Researcher: The target is a gamma-butyrobetaine hydroxylase-like N-terminal domain-containing protein from Hyphomonadaceae.

Target sequence: MSIHVWPVSLAFSKSKRVLTIKYDDDTEYSIPFSQLRLNSPSAEVQGHGSGPKPPPPVIADTLTIEKADRVGRYAVRLHFSDGHSSGLFTWSYLRELGEKHLN

Starting nanobody, numbered sequentially along the chain: DVQLVESGGGLVQPGGSLRLSCAASGRTFSDYSMGWFRQAPGKEREFVVAITSDGSTRDAVSLEGRFTISRDNAKNTVYLQINSLRPEDTAVYYCASSRTKGLLRLPLPSGYDYWGQGTLVTVSS

Predicted structure:
Amino acid sequence: MSIHVWPVSLAFSKSKRVLTIKYDDDTEYSIPFSQLRLNSPSAEVQGHGSGPKPPPPVIADTLTIEKADRVGRYAVRLHFSDGHSSGLFTWSYLRELGEKHLN
Amino acid sequence: DVQLVESGGGLVQPGGSLRLSCAASGRTFSDYSMGWFRQAPGKEREFVVAITSDGSTRDAVSLEGRFTISRDNAKNTVYLQINSLRPEDTAVYYCASSRTKGLLRLPLPSGYDYWGQGTLVTVSS
Repeated sequence: MSIHVWPVSLAFSKSKRVLTIKYDDDTEYSIPFSQLRLNSPSAEVQGHGSGPKPPPPVIADTLTIEKADRVGRYAVRLHFSDGHSSGLFTWSYLRELGEKHLN
Repeated sequence: DVQLVESGGGLVQPGGSLRLSCAASGRTFSDYSMGWFRQAPGKEREFVVAITSDGSTRDAVSLEGRFTISRDNAKNTVYLQINSLRPEDTAVYYCASSRTKGLLRLPLPSGYDYWGQGTLVTVSS
């Protein structure tokens, strides 16, 4: 089990279509729903094993996150409006995405 | 002046579910953000979850997604659905309203303008 900074809150903005995560070190990242969908840690997006990566999904401008389920202590499953829900986003992966995609 | 009245508290067993209601009086309820806080004996008031007028939400990660807020603007009411109740959820639950439009200050009690009297939830085996 790795020790990382922990999220303290999640915010889902419908008008801005971003997920905002505040961590216990007071850092905060806002990640567009589209970027979460494009980078979903699922076989549909990332592929299987070391094989070729699938083409990126086609993302509608109106994409939303309809619900989020906790999975264990370290991850959340995001349910996108296009029906995609197979990616488990760990807190560390979300932080990595926040650092890379700062918008 | 806005008045908030919580209801639905009571004694429940661990693993159960409970829905709290917060009825608001006053004009322009649909313009307010609403939040739920809780305070266990001897502890500071803790943020649970909040919802803006457009339905955007912010929740405390430590509560593991067991707490869901919703609002019904036609009835001037906000709800808190509590699932998988645990003894540590025993607390007085407070509804609060804020003129703030964004999510930034909703986890902070100072971000709220009006508060209810609270409703007691007791979880015991």

Modeller: All structures and binding effects here are computed, not measured.

Researcher: The first round makes L103->E in the binder's CDR3. Is that version a better binder than the starting sequence?

Modeller: No, it's predicted to be a poorer binder. L103 rests against the target's A11 and S13, and with glutamate there the complex has no reliable pose. A charged group probably suits that patch of small side chains less than leucine does. The starting design remains the parent sequence.

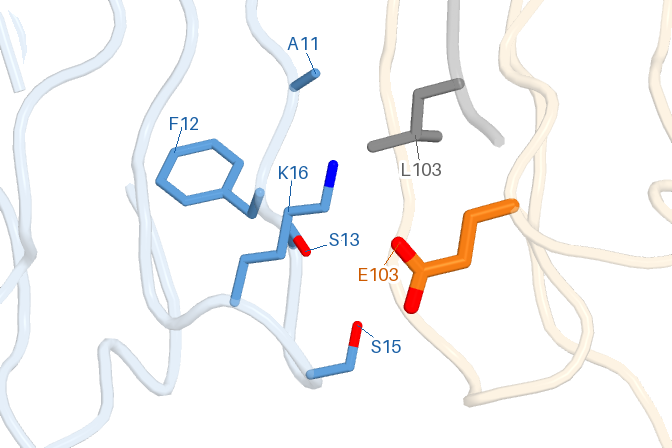
L103->E laid onto the parent's pose near target A11, F12 and S13, with the old side chain gray, the new one orange and target residues blue. Here and below, any dashes link polar atoms that lie close in one sampled model; the description keeps to bonds found in a majority of the models.

Researcher: Could D54->H, in CDR2, cost the binder some of its grip on the target?

Modeller: Yes, the predicted grip loosens a great deal. D54 hydrogen-bonds to S15 in a target loop, and the histidine variant cannot be placed with confidence. A short carboxylate is a good partner for a serine, and a bulkier ring may not reproduce that geometry. D54 stays.

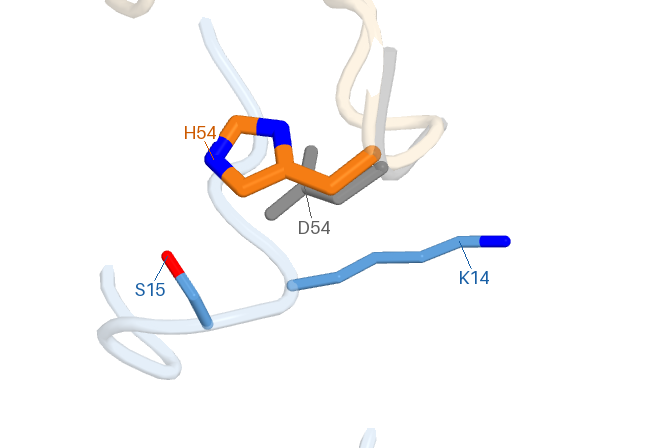
D54->H overlaid on the parent's pose, beside target K14 and S15.

Researcher: If the binder carried R58->L in CDR2, would its binding get stronger?

Modeller: No, it's expected to weaken instead. R58 lies against the target's S9 and A11, hydrogen-bonds to S9 and forms a salt bridge with E28. Leucine can make neither polar interaction, which may be why no dependable pose emerges. The edit is dropped.

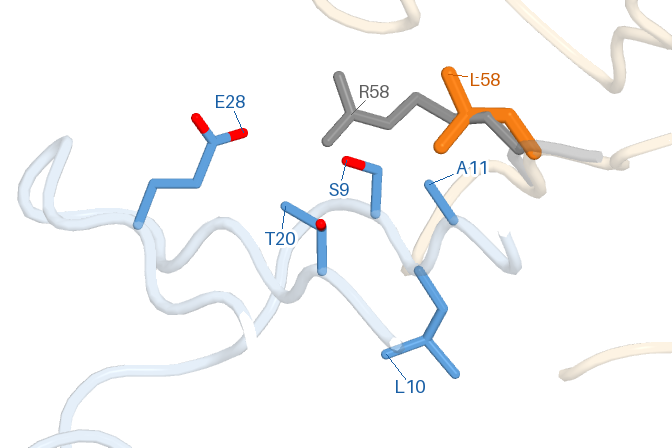
R58->L overlaid on the parent's pose, with target S9, A11 and E28.

Researcher: Would swapping the parent sequence for the S56->I variant, also in CDR2, improve our hit?

Modeller: No, the prediction is a major setback. S56 sits against the target's S13 and hydrogen-bonds to the backbone of K14. Isoleucine has no hydroxyl and adds branched bulk, probably where there is little room. Its pose is uncertain, and serine stays.

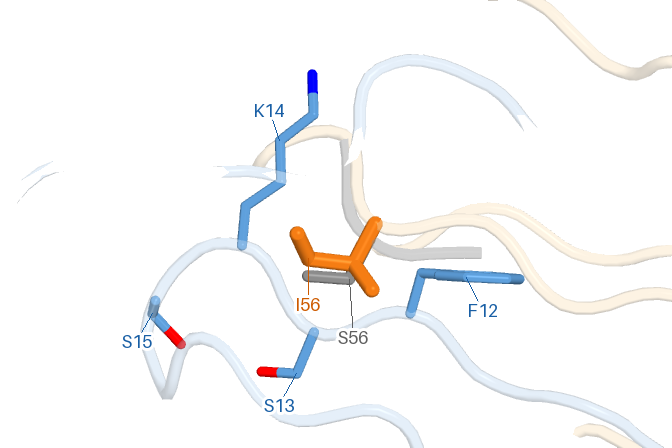
S56->I overlaid on the parent's pose, near target S13 and K14.

Researcher: Back in CDR3, does L103->P make a better binder than the parent sequence?

Modeller: No, a poorer one in the prediction, with no trustworthy pose. Proline is nonpolar, but it is short and constrains the backbone, so it may fail to cover the target's A11 and S13 as leucine does. L103 is kept.

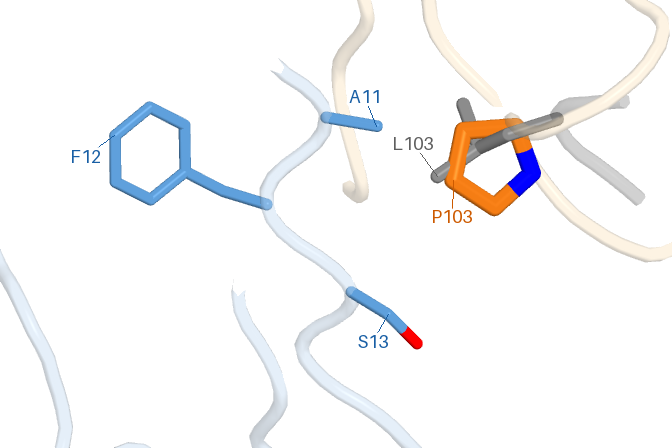
L103->P with target A11, F12 and S13.

Researcher: Could D54->Y cost the binder some grip?

Modeller: Yes, the modelled grip loosens sharply. As with histidine, a ring replaces the aspartate that bonds to the target's S15, and the binder finds no convincing placement. Tyrosine's hydroxyl can hydrogen-bond, but it presumably sits too far out to substitute. The parent sequence is unchanged.

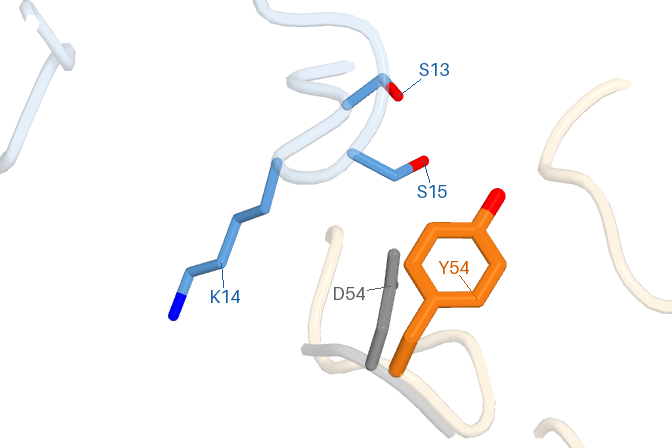
D54->Y overlaid on the parent's pose, near target S13, K14 and S15.

Researcher: With G55->E, one position along in CDR2, would binding get stronger?

Modeller: Yes, it's predicted to get stronger. Glycine only grazes the target's K14, whereas glutamate lies along that lysine and forms a salt bridge with it. The gain probably comes from giving a nearby positive charge a partner, without giving up an existing side chain. This variant becomes the parent sequence.

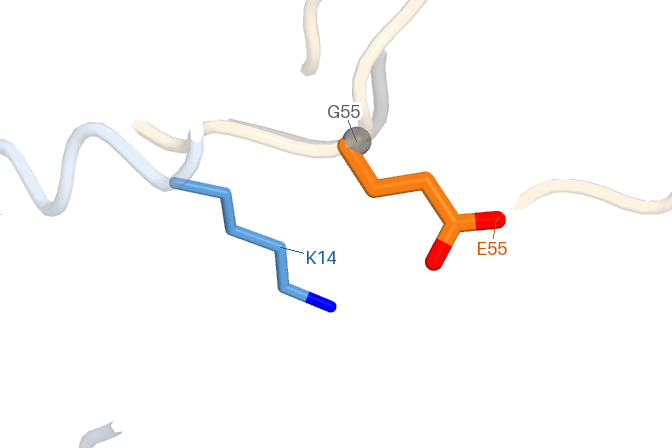
G55->E beside target K14.

Researcher: Would adding D59->L, in CDR2, improve our hit?

Modeller: Yes, the prediction shows an improvement. D59 pairs backbone to backbone with L10 in a target strand. Leucine keeps that hydrogen bond and adds side-chain packing against the target's L10 and F12, nonpolar neighbours that plausibly suit it better than a carboxylate. In the binder's framework, E64 gains a salt bridge to the target's R70, while V61 loses its backbone hydrogen bond to that arginine. L59 joins E55 in the parent sequence.

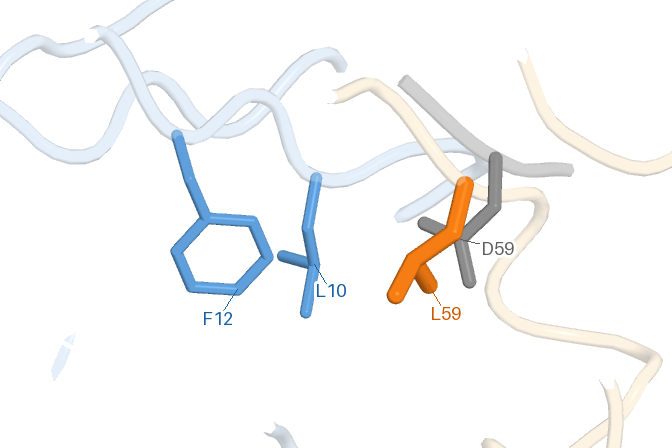
D59->L with target L10 and F12.

Researcher: Is the G102->I version, in CDR3, a better binder than that parent sequence?

Modeller: No, it's computed to be poorer. Neither glycine nor isoleucine makes lasting contact with the target here, so the contacts don't explain it. The loop may need glycine's flexibility, but that is conjecture. G102 stays.

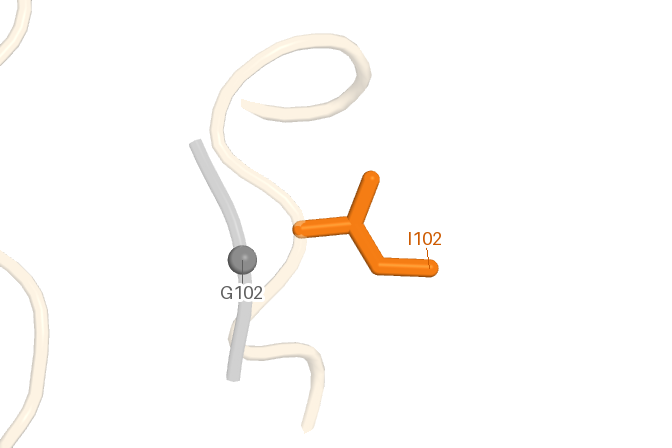
G102->I, with no target residue close enough to be drawn.

Researcher: Could S56->T loosen the binder's grip?

Modeller: Yes, the predicted grip loosens considerably. Threonine touches the target's F12 and S13, but it hydrogen-bonds to S13 instead of the K14 backbone. The binder also loses E55's packing against K14, L103's against S13, and the bridge from E64 to R70. Threonine and isoleucine both branch right next to the backbone, which suggests this spot has room for little more than the serine we keep.

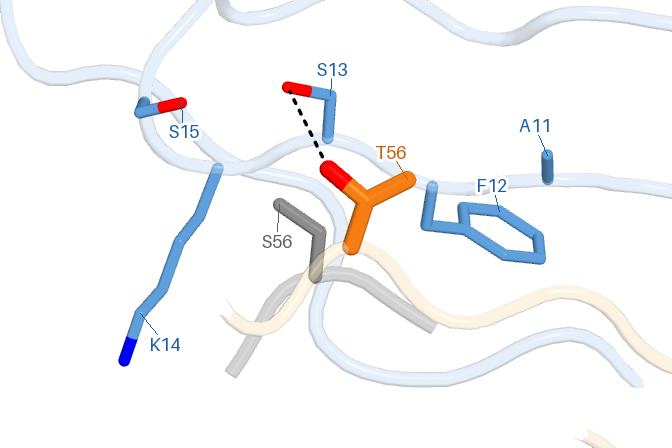
S56->T with target F12, S13 and K14.

Researcher: If the binder carried L59->Q, would it bind more strongly?

Modeller: No, predicted binding stays about the same. Glutamine retains the backbone bond to the target's L10 and the packing against F12. It gives up packing on L10 but hydrogen-bonds to the backbone of A68, and the binder's E64 loses its bridge to R70. These changes seem to balance, so the position need not be strictly hydrophobic. The parent sequence keeps L59.

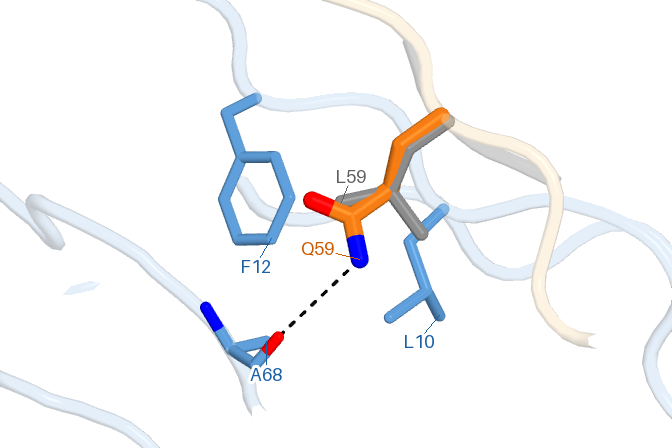
L59->Q with target L10, F12 and A68.

Researcher: Would swapping in the L103->W variant improve our hit?

Modeller: No, it's a large predicted setback. Tryptophan touches the target's F12 as well as A11 and S13, but the binder's E55 stops packing against K14 and its R58 loses the bridge to E28. The big ring may nudge CDR2 out of position, so more contact at one residue need not help the whole interface. Leucine stays.

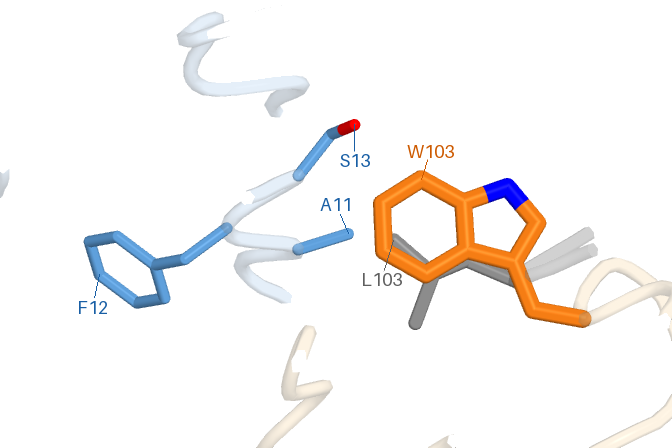
L103->W with target A11, F12 and S13.

Researcher: Does R58->H give a better binder than the parent sequence?

Modeller: Yes, it's predicted to be the better binder. Histidine keeps the hydrogen bond to the target's S9 and lies against L10 as well as S9 and A11. The binder's L104 also gains contact with the target's T20. The salt bridge to E28 disappears, so it is evidently dispensable. A compact side chain that still bonds to S9, as leucine cannot, seems to fit this strand well. H58 enters the parent sequence.

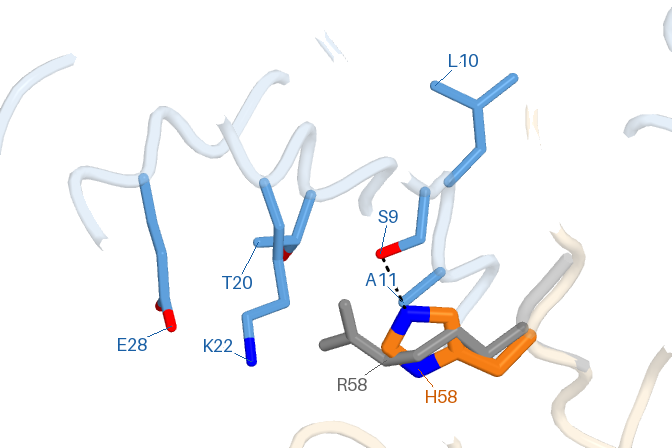
R58->H with target S9, L10, A11, T20 and E28.

Researcher: Could H58->F cost the binder some of its grip?

Modeller: Yes, the computed grip is much looser, and the pose becomes unreliable. Phenylalanine offers a flat ring too, but lacks the nitrogens that let histidine bond to the target's S9. Arginine and histidine both make that bond and both fare better than their nonpolar replacements, so it probably matters. H58 stays.

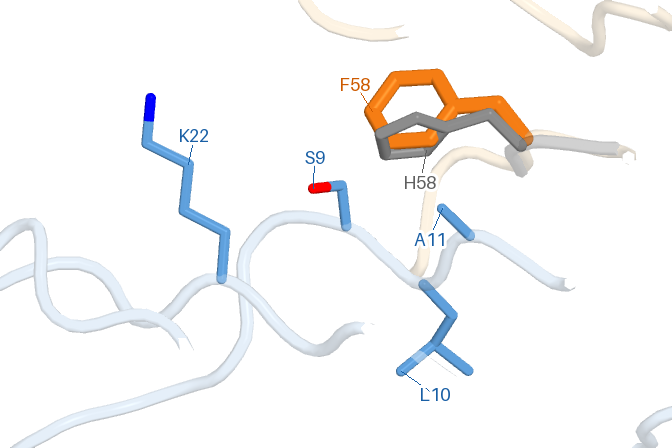
H58->F with target S9, L10 and A11.

Researcher: Would L59->N make binding stronger?

Modeller: No, it's expected to weaken greatly. Asparagine keeps the backbone pairing with the target's L10 and adds a hydrogen bond to that same backbone. However, the packing against L10 and F12 is gone, and the binder's H58 loses contact with L10. Leucine and glutamine both pack against F12, while aspartate and asparagine do not, which points to that contact as the useful one. L59 is retained.

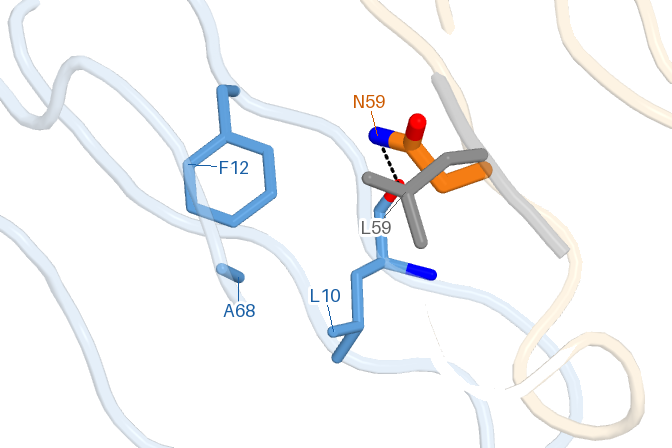
L59->N with target L10, F12 and A68.

Researcher: Would D54->Y, made on the current parent sequence, improve our hit?

Modeller: No, it's again a severe setback in the prediction. The aspartate that bonds to the target's S15 is gone, and no pose is dependable. The edits gained since the earlier tyrosine round apparently cannot compensate, so D54 stays.

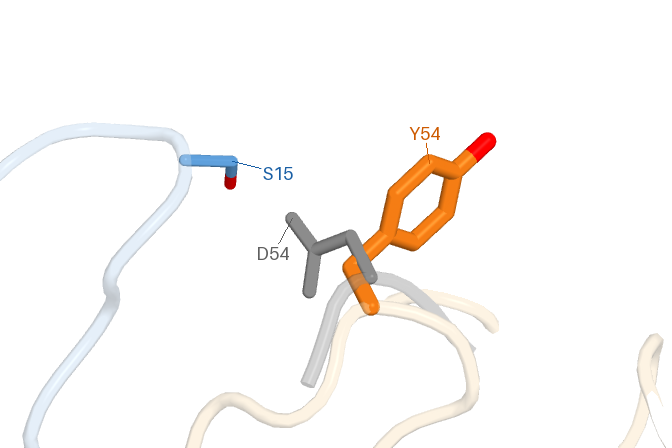
D54->Y near target S15.

Researcher: Which design comes out best overall?

Modeller: The one carrying G55->E, R58->H and D59->L. It is predicted to bind far better than the start, though confidence in its interface is only moderate.

Final sequence: DVQLVESGGGLVQPGGSLRLSCAASGRTFSDYSMGWFRQAPGKEREFVVAITSDESTHLAVSLEGRFTISRDNAKNTVYLQINSLRPEDTAVYYCASSRTKGLLRLPLPSGYDYWGQGTLVTVSS

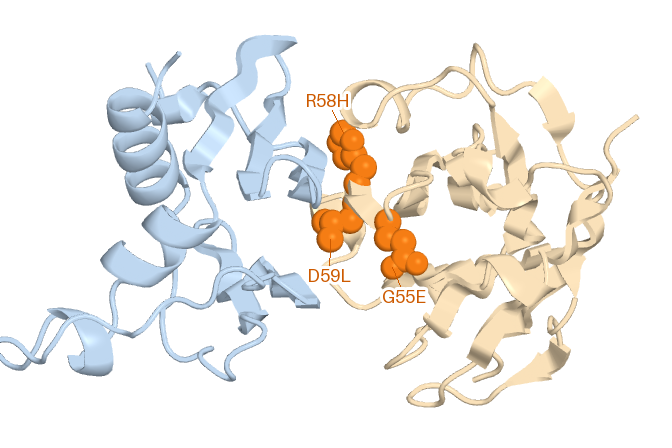
The whole final complex, with the target pale blue, the binder pale orange and the side chains that differ from the start as orange spheres.

Researcher: What does this target want from a binder?

Modeller: The predictions favor a binder that runs along the target's strand from V8 to S13 and meets the loop after it. The binder's T57, L59 and V61 pair backbone to backbone with the target's F12, L10 and V8. Framework V61 also packs against P7 through L10 and W91, and E64 bridges to R70, although no round edits T57, V61 or E64.

At the loop, the favored binder residues are a short aspartate at 54 for S15, glutamate at 55 for K14, and a small serine at 56 for the K14 backbone. Along the strand, 58 does best with histidine, which both packs and bonds to S9, and 59 with a side chain that packs against F12, either leucine or glutamine. In CDR3, a medium-sized leucine at 103 covers A11 and S13, while L104 touches T20 and bonds through its backbone to K22.

The predictions argue against rings at 54, branched side chains at 56, purely nonpolar ones at 58 and short polar ones at 59, as well as isoleucine at 102 and glutamate, proline or tryptophan at 103.